The target was a PIN domain-containing protein from Rickettsiales, and the binder was a nanobody. The site lay mostly on helices and combined an acidic patch with a hydrophobic surface. All structures and effects on binding described here came from a prediction model, and none was measured.

Target sequence: MMEDNKNIILDASALIALLGDEKGCEVVEDLLPYAIMSSVNIAEVARFLVSASAMEIDKIQEVIDHLVPSTVPFDNKYAYITANMLSQTKALGLSLGDRACLALAIITGYPVYTADKIWEKLEIENLKVHLIR

Starting nanobody: QVQLVETGGGLVQPGGSLRLSCTASGFTVEGKFLTWYRQAPGKQRELVAVIVGRKDTTNYTDSVRGRFTISRDNTKNMVYLQMNSLKPEDTAVYYCNVGESNSWGQGTQVTVSS

Folding the sequences together gives this model.
Amino acid sequence: MMEDNKNIILDASALIALLGDEKGCEVVEDLLPYAIMSSVNIAEVARFLVSASAMEIDKIQEVIDHLVPSTVPFDNKYAYITANMLSQTKALGLSLGDRACLALAIITGYPVYTADKIWEKLEIENLKVHLIR
Amino acid sequence: QVQLVETGGGLVQPGGSLRLSCTASGFTVEGKFLTWYRQAPGKQRELVAVIVGRKDTTNYTDSVRGRFTISRDNTKNMVYLQMNSLKPEDTAVYYCNVGESNSWGQGTQVTVSS
């Protein structure tokens, strides 16, 4: 697929902010047509909706499928790229899901959007991190 | 208590139009993510349209894209589904829902028949 240079990566916290009407949600809303998310981060959003809102998993899937235009499966090749992020992220306490999101941003070269301010401390070459709030 | 009540259904000929309304109580619709679903006889309930965010970002299932429009009026606390160019395949009971609720109202019947 040929895609516009407007593509961006969302982490789970950014999509949760939109779904929950949190501060920064309007930034995510503007970016949503261009959003790419790892399937690991989709799982984090779905888990949040199950636990916080008691939503049924099939309804969650339908909503996410209609809102997020592109998802990337977390396959074995992607898993090892994600593992290679550990040394650059361990001191900040980032999760596997956070590292999967960052690896996707590295793989694609696209900027990543997050609600987590600790990501501003990342010093990773060729990584563009933006806060939504 | 969260409640959503659907109105505006009816019998219409193919190519016609209807506007469905959803009256919300117990919460405010602004900023919430809200959906319209439909259920045809003998089929599972399917998502038709979604609205989310303070800028009213919308999306639609492919079979209705370009014909249906979801919207909301925050001052009246209402959600709408404008349905144009109706087809017999659109015949169903239509439900609105807020993403935080697994409760369904009674819906409103839309019948498209010549």
């Amino acid at each position: 697929m040929m895609e516009d240079n407007k593509n961006i990566i969302l982490d789970a916290s950014a999509l949760i902010a939109l779904l929950g009407d949190e501060k920064g949600c309007e930034v995510v809303e503007d970016l949503l047509p261009y959003a790419i998310m790892s399937s690991v981060n989709i799982a984090e959003v779905a888990r949040f909706l199950v636990s916080a809102s008691a939503m049924e998993i099939d309804k969650i899937q339908e909503v996410i499928d209609h809102l997020v235009p592109s998802t990337v499966p977390f396959d074995n090749k992607y898993a090892y790229i994600t593992a290679n992020m550990l040394s650059q992220t361990k001191a900040l306490g980032l999760s596997l899901g956070d590292r999967a999101c960052l690896a996707l941003a590295i793989i694609t070269g696209y900027p990543v959007y997050t609600a987590d301010k600790i990501w501003e401390k990342l010093e990773i070459e060729n990584l563009k991190v933006h806060l939504i709030r | 208590q969260v409640q959503l009540v659907e109105t505006g259904g009816g019998l219409v000929q193919p190519g016609g139009s209807l506007r469905l309304s959803c009256t919300a109580s117990g919460f405010t619709v602004e900023g919430k993510f809200l959906t319209w679903y439909r259920q045809a006889p003998g089929k599972q309930r399917e998502l038709v349209a979604v609205i989310v965010g303070r800028k009213d970002t919308t999306n639609y299932t492919d079979s209705v894209r370009g014909r249906f429009t979801i919207s909301r009026d925050n001052t009246k606390n209402m959600v709408y589904l404008q349905m144009n160019s109706l087809k017999p395949e659109d015949t169903a009971v239509y439900y609105c829902n807020v993403g935080e609720s697994n409760s369904w109202g009674q819906g409103t019947q839309v019948t498209v028949s010549s």

Residues are numbered sequentially along each chain, without an antibody numbering scheme, and substitutions always refer to the binder. At the start, the binder's CDR2 residues 54 to 57 lay along the target's acidic Asp21, Glu26, Glu29 and Asp30. In CDR1, Phe33 rested on the target's Leu19, Met55 and Val63, while CDR3 made mainly polar contacts near the target's Ala54 and Lys59.

The first step, Glu30Asp/Gly99Glu, was predicted to be very harmful. The original residues, in CDR1 and CDR3, had only grazed the target's Asp21 and Met55, respectively. The variant could not be placed reliably, although a new charge beside a hydrophobic surface was a plausible liability.

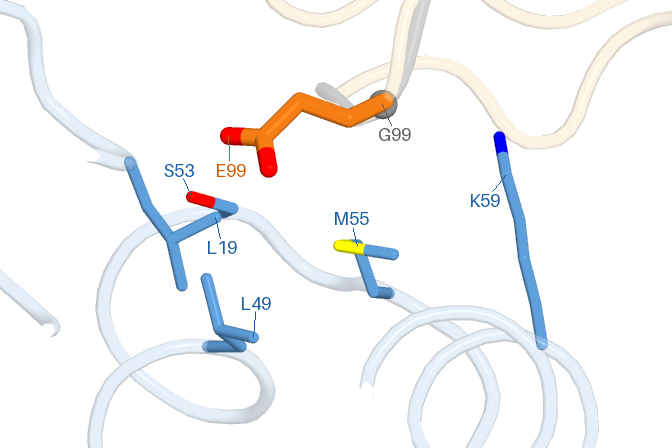
Gly99Glu near the target's Leu19, Leu49 and Met55, with the old side chain gray, the new one orange and target residues blue. Throughout, dashed lines are the polar contacts of just the one model drawn; some don't hold up in repeat predictions, and the text doesn't count them.

Arg54Lys/Thr57His ranked far below the starting design. Arg54 had formed a salt bridge with the target's Asp21, and Thr57 had hydrogen-bonded to its Glu29 through both backbone and side chain. No dependable complex emerged, suggesting that positive charge and polarity alone were not enough in this part of CDR2.

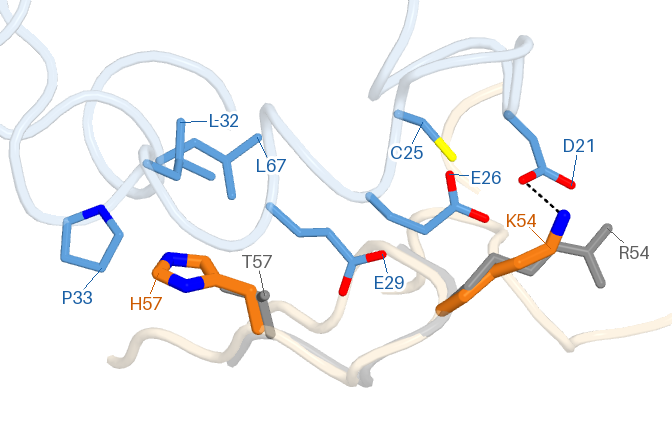
Arg54Lys/Thr57His with the target's Asp21, Glu26 and Glu29.

Gly31Ala/Val52Leu/Asn102Asp gave a poorer predicted binder. Ala31 settled against the target's Asp21, and Leu52 reached its Leu67 as well as Leu18. However, Asp102 lacked the asparagine's hydrogen bonds to the target's Lys59 and Ala54 backbone, and the binder's Asn59 stopped packing on the target's His66. These losses may have outweighed the added packing.

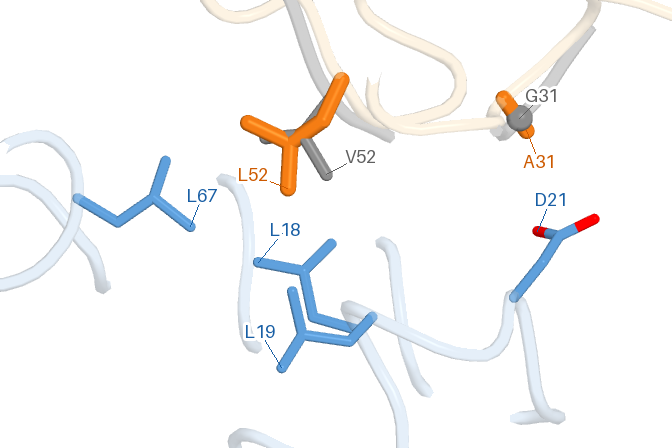
Val52Leu and Gly31Ala beside the target's Leu18, Asp21 and Leu67.

Glu30Gln/Glu100Phe/Ser101Asn scored above the start in prediction and became the running best. Gln30 and Asn101 remained peripheral. Glu100 had merely brushed the target's Ser53, whereas Phe100 lay against its Leu49, Met55, Ile60 and Val63. Exchanging a charge for a ring on this nonpolar surface was the likeliest explanation, though it was not tested alone.

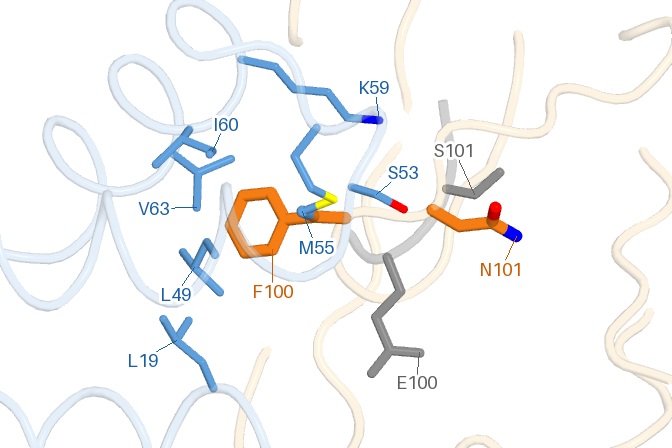
Glu100Phe/Ser101Asn with the target's Leu49, Met55, Ile60 and Val63.

Building on that design, Gly31Leu/Phe33Val/Lys55Arg/Asn102Asp was predicted to be helpful, and all four substitutions were carried forward. Leu31 reached the target's Leu19 and Leu49, while the smaller Val33 kept Leu19 but gave up Val63. Arg55 preserved the salt bridge to the target's Asp30, and Asp102 lost a hydrogen bond to its Ala54 backbone. The binder's Val50 also regained contact with the target's Leu67. No single substitution could be credited.

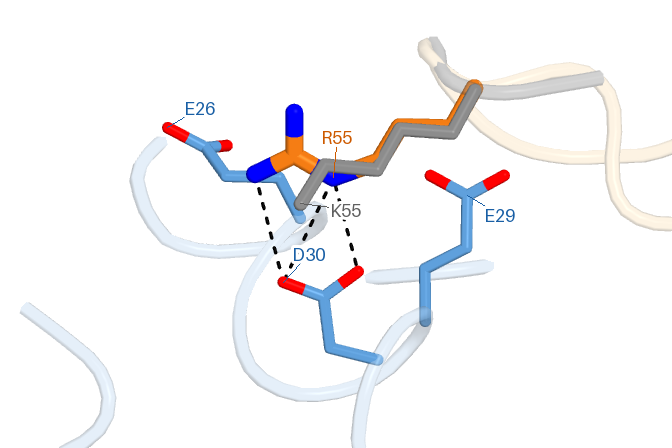
Lys55Arg facing the target's Glu26, Glu29 and Asp30.

Next came Arg55Asn/Thr57Ala/Asp102Asn, which ranked far lower in prediction. Asn102 recovered its hydrogen bond to the target's Ala54. In CDR2 the backbone bonds to the target's Glu29 survived, but Asn55 had no charge to pair with Asp30, and Ala57 had no hydroxyl to offer Glu29. The acidic patch apparently needed side-chain partners too.

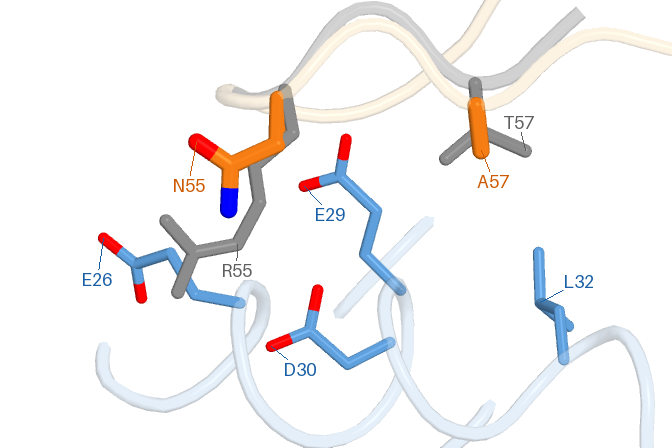
Arg55Asn/Thr57Ala beside the target's Glu29 and Asp30.

A much poorer predicted binder resulted from Arg54Phe/Gly99Tyr/Phe100Leu/Asp102Gln. In the running best, Arg54 formed salt bridges with the target's Asp21 and Glu26, which phenylalanine could not reproduce. The ring at binder position 100 was also removed. With no trustworthy model of the complex, the causes could not be separated.

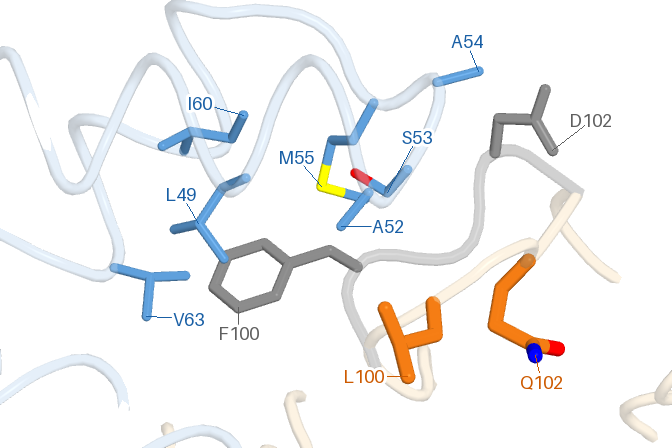
Phe100Leu and Asp102Gln near the target's Leu49, Ala54 and Met55, with the variant laid onto the earlier design's pose.

Val33Tyr/Asn59Ser/Phe100Leu scored far below the running best. Tyr33 added contact with the target's Val63, and Ser59 kept the hydrogen bond to its His66 backbone. Leu100 shifted toward the target's Ala52 and Ser53, leaving Ile60 and Val63, and the binder's Val50 lost the target's Leu67. Leucine may have been too short to replace the ring.

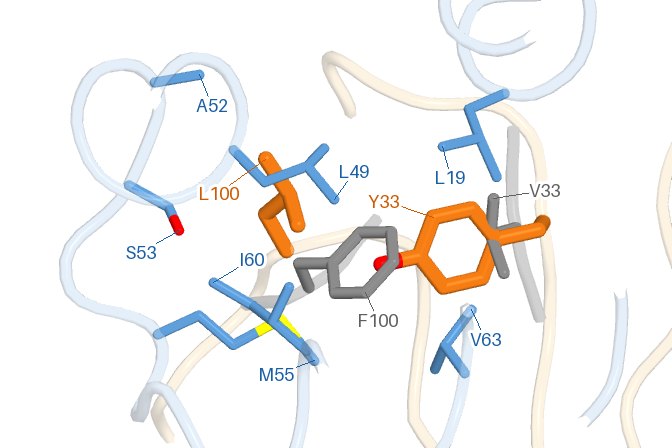
Phe100Leu and Val33Tyr with the target's Leu19, Leu49, Ile60 and Val63.

The prediction for Val50Leu/Asn97Val/Phe100Trp was harmful. Leu50 added contact with the target's His66, and position 97 contributed little before or after. Trp100 reached the target's Leu19 but lost Ile60 and a backbone hydrogen bond to Ser53. The binder's Val33 came away from Leu19, so the larger ring may have displaced a useful neighbor.

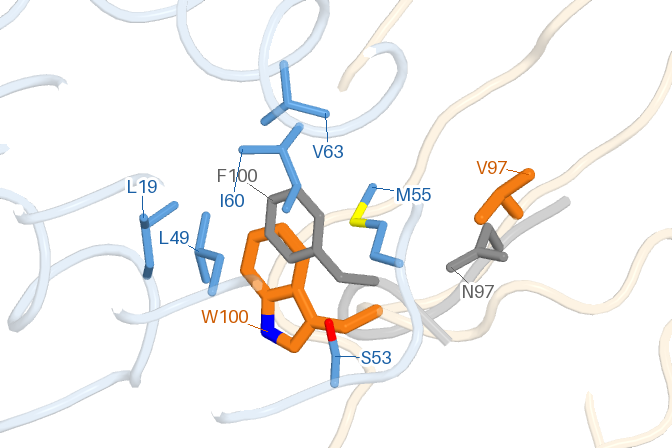
Phe100Trp and Asn97Val near the target's Leu19, Met55 and Ile60.

With Arg54Lys/Arg55Gly/Phe100Asp, the design ranked far lower and had no convincing predicted position on the target. The substitutions altered both residues that had formed salt bridges with the acidic patch, and put a carboxylate where a ring had covered hydrophobic side chains.

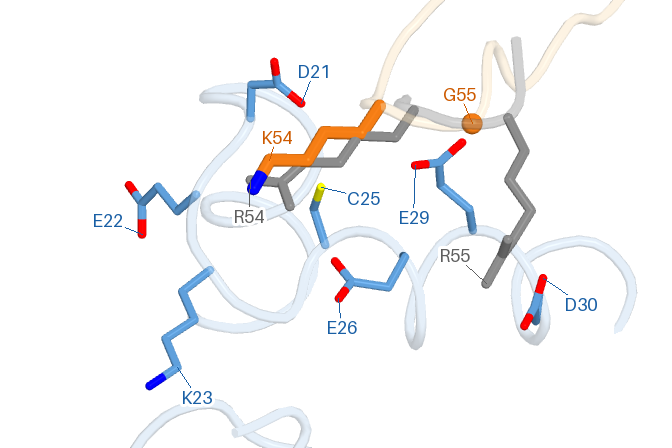
Arg54Lys/Arg55Gly with the target's Asp21, Glu26, Glu29 and Asp30.

Arg55Gly/Phe100Asp was likewise predicted to be very harmful, again without a reliable complex. Retaining Arg54 was therefore not enough. Gly55 could not pair with the target's Asp30, and Asp100 was ill suited to its Leu49 and Met55, so either could have been responsible.

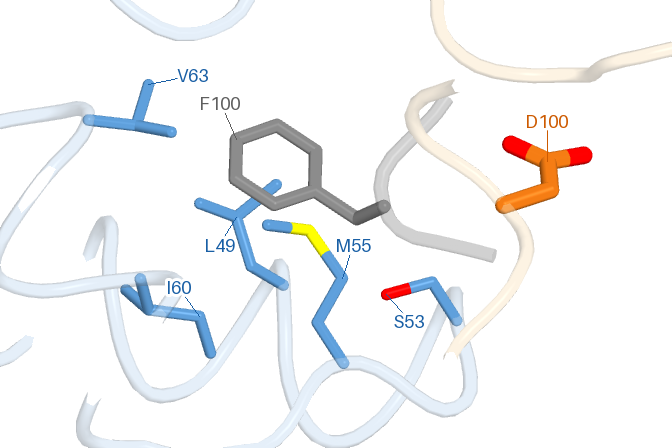
Phe100Asp against the target's Leu49, Met55, Ile60 and Val63.

Leu31Gly/Arg55Lys, which restored two starting residues, gave a better predicted binder and the new running best. Lys55 kept the arginine's contacts with the target's Glu29 and Asp30, while Gly31 gave up packing on its Leu19 and Leu49. The contacts did not explain the gain.

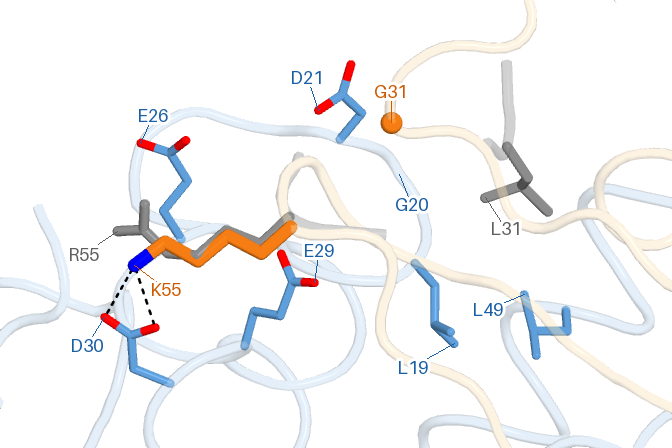
Arg55Lys and Leu31Gly with the target's Leu19, Asp21, Glu29 and Asp30.

Gly99Leu/Asp102Asn ranked higher in prediction and was carried forward. Gly99 had made no lasting contact, but Leu99 covered the target's Leu19, Met55 and Val63, the trio originally touched by the binder's Phe33. Asn102 hydrogen-bonded to the backbone of the target's Ser53 and Ala54, as an amide donor can and a carboxylate cannot. These gains seemed to outweigh Phe100's withdrawal from the target's Met55 and Ile60.

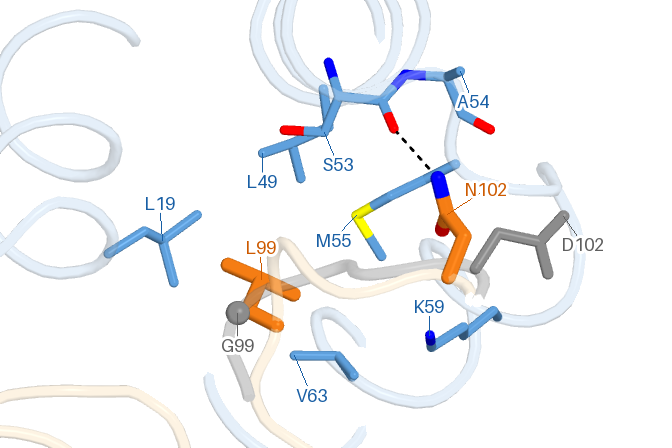
Asp102Asn and Gly99Leu with the target's Leu19, Ser53, Ala54, Met55 and Val63.

Gly53Thr/Lys55Pro scored far below this new running best. Thr53 gained hydrogen bonds to the target's Glu29, but Pro55, with neither a charge nor a backbone NH, lost the lysine's hold on Glu29 and Asp30. The binder's Arg54 switched from the target's Asp21 to Asp30, and its Asp56 released Glu29, suggesting that the whole loop had shifted.

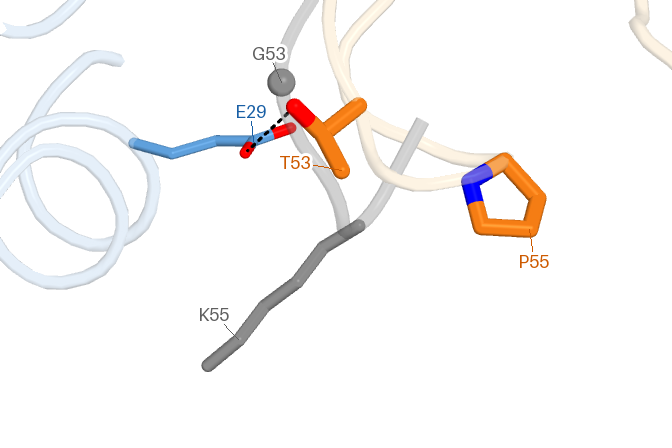
Gly53Thr/Lys55Pro at the target's Glu29, with the old binder laid onto the new pose.

Gly31Leu/Val33Ser was a far poorer predicted binder. This time Leu31 lay against the target's charged Asp21 instead of its leucines. Ser33 exchanged valine's packing on the target's Leu19 for a hydrogen bond to that residue's backbone. Both changes may have left nonpolar surface poorly matched.

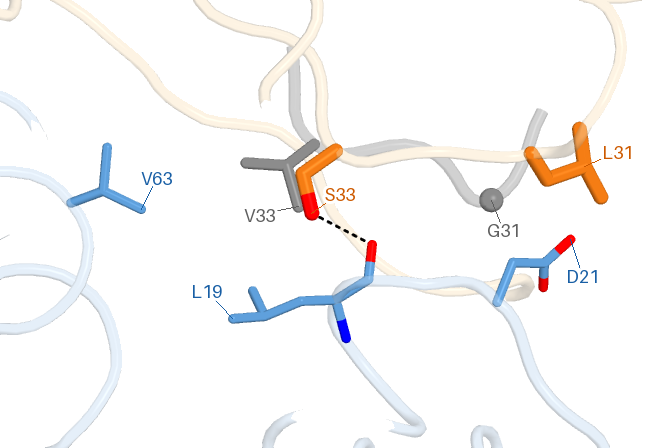
Val33Ser and Gly31Leu beside the target's Leu19 and Asp21.

For Gly31Thr/Asp56Phe, the predicted effect was strongly harmful. Thr31 gained a hydrogen bond to the target's Asp21, but Phe56 lost the backbone bond to its Glu29, and the binder's Val52 left the target's Leu67. A disturbance of CDR2 was a possible cause.

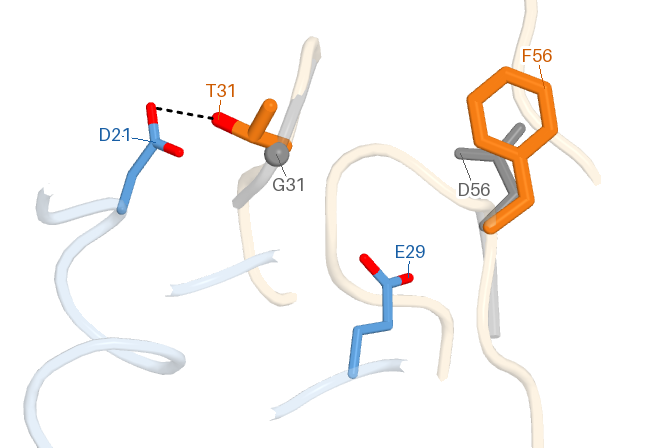
Gly31Thr/Asp56Phe with the target's Asp21 and Glu29.

Gly31Arg/Gly53Ala also ranked far lower in prediction. Arg31 formed a salt bridge with the target's Asp21, while Ala53 made no steady contact. The binder's Val52 lost the target's Leu18 and Leu67, and its Arg54 lost the backbone bond to Glu29. As with Thr53, a side chain in place of glycine may have reshaped the loop.

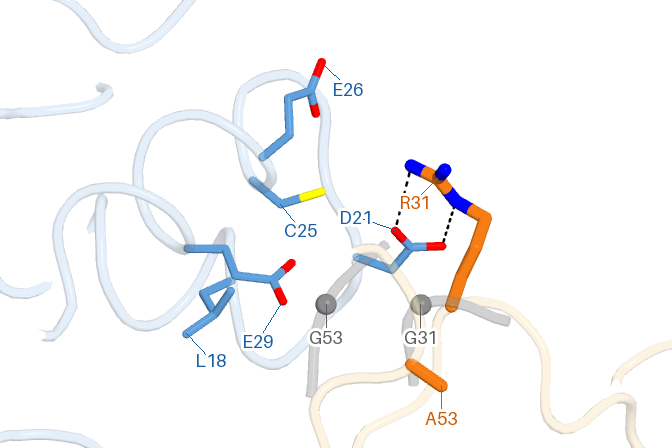
Gly31Arg/Gly53Ala near the target's Leu18, Asp21 and Glu29.

Val33Tyr/Val52Arg/Asn97Glu was predicted to be very harmful and left the binder's placement uncertain. Asn97 had been marginal, but the two valines had rested on the target's Leu19, Leu18 and Leu67. Bulkier, more polar residues probably fitted those leucines poorly.

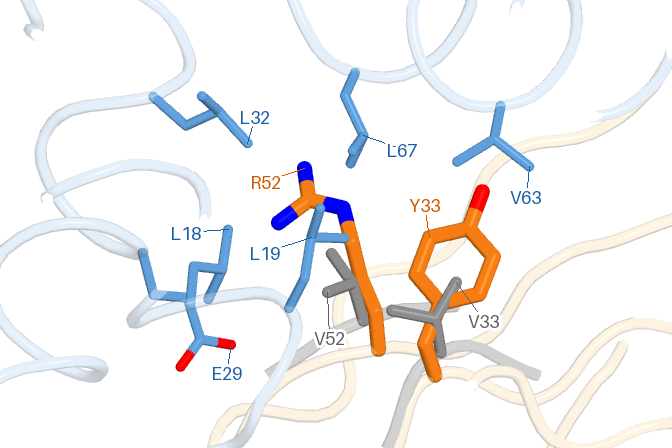
Val52Arg and Val33Tyr with the target's Leu18, Leu19 and Leu67.

The best design overall was thus the one produced by Gly99Leu/Asp102Asn. It ranked far above the start, had a confidently predicted interface, and differed from the starting sequence by Glu30Gln/Phe33Val/Gly99Leu/Glu100Phe/Ser101Asn.

Final nanobody: QVQLVETGGGLVQPGGSLRLSCTASGFTVQGKVLTWYRQAPGKQRELVAVIVGRKDTTNYTDSVRGRFTISRDNTKNMVYLQMNSLKPEDTAVYYCNVLFNNSWGQGTQVTVSS

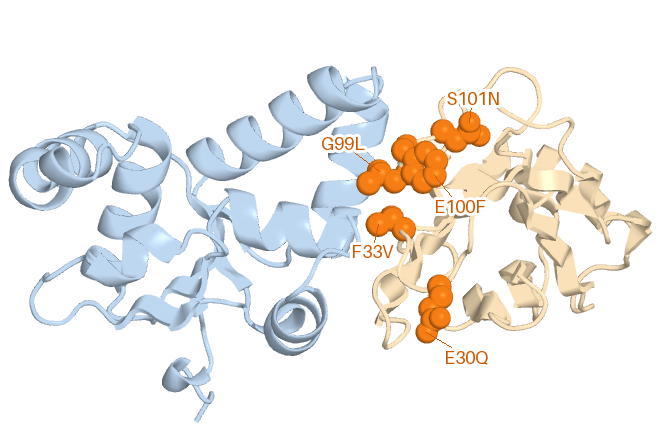
The final complex, with the target pale blue, the binder pale orange and side chains that differ from the start as orange spheres.

Since substitutions always came in groups, preferences at single positions remained inferences. At the acidic patch, the predictions favored an intact CDR2: Gly53, Arg54 paired with the target's Asp21, lysine or arginine at 55 paired with its Asp30, and the hydroxyl of Thr57 joining the backbone of residues 54 to 57 around its Glu29.

On the hydrophobic surface they favored modest aliphatic side chains, with valines at binder positions 33, 50 and 52 against the target's Leu19, Leu67 and Leu18, and Leu99 over its Leu19, Met55 and Val63. Phenylalanine was preferred at 100, although it finally packed only on the target's Ser53. At the edges, the binder's Asn59 and Asn102 supplied hydrogen bonds to the target's backbone, and framework Leu47 and Trp104 leaned on the target's His66 and Lys59, respectively.

The predictions argued against charges at binder positions 52, 99 and 100, loss of the positive charges at 54 and 55, and any side chain at 53. Extra contacts from position 31 to the target's Asp21 accompanied only lower-ranked designs, so glycine was the safer choice there.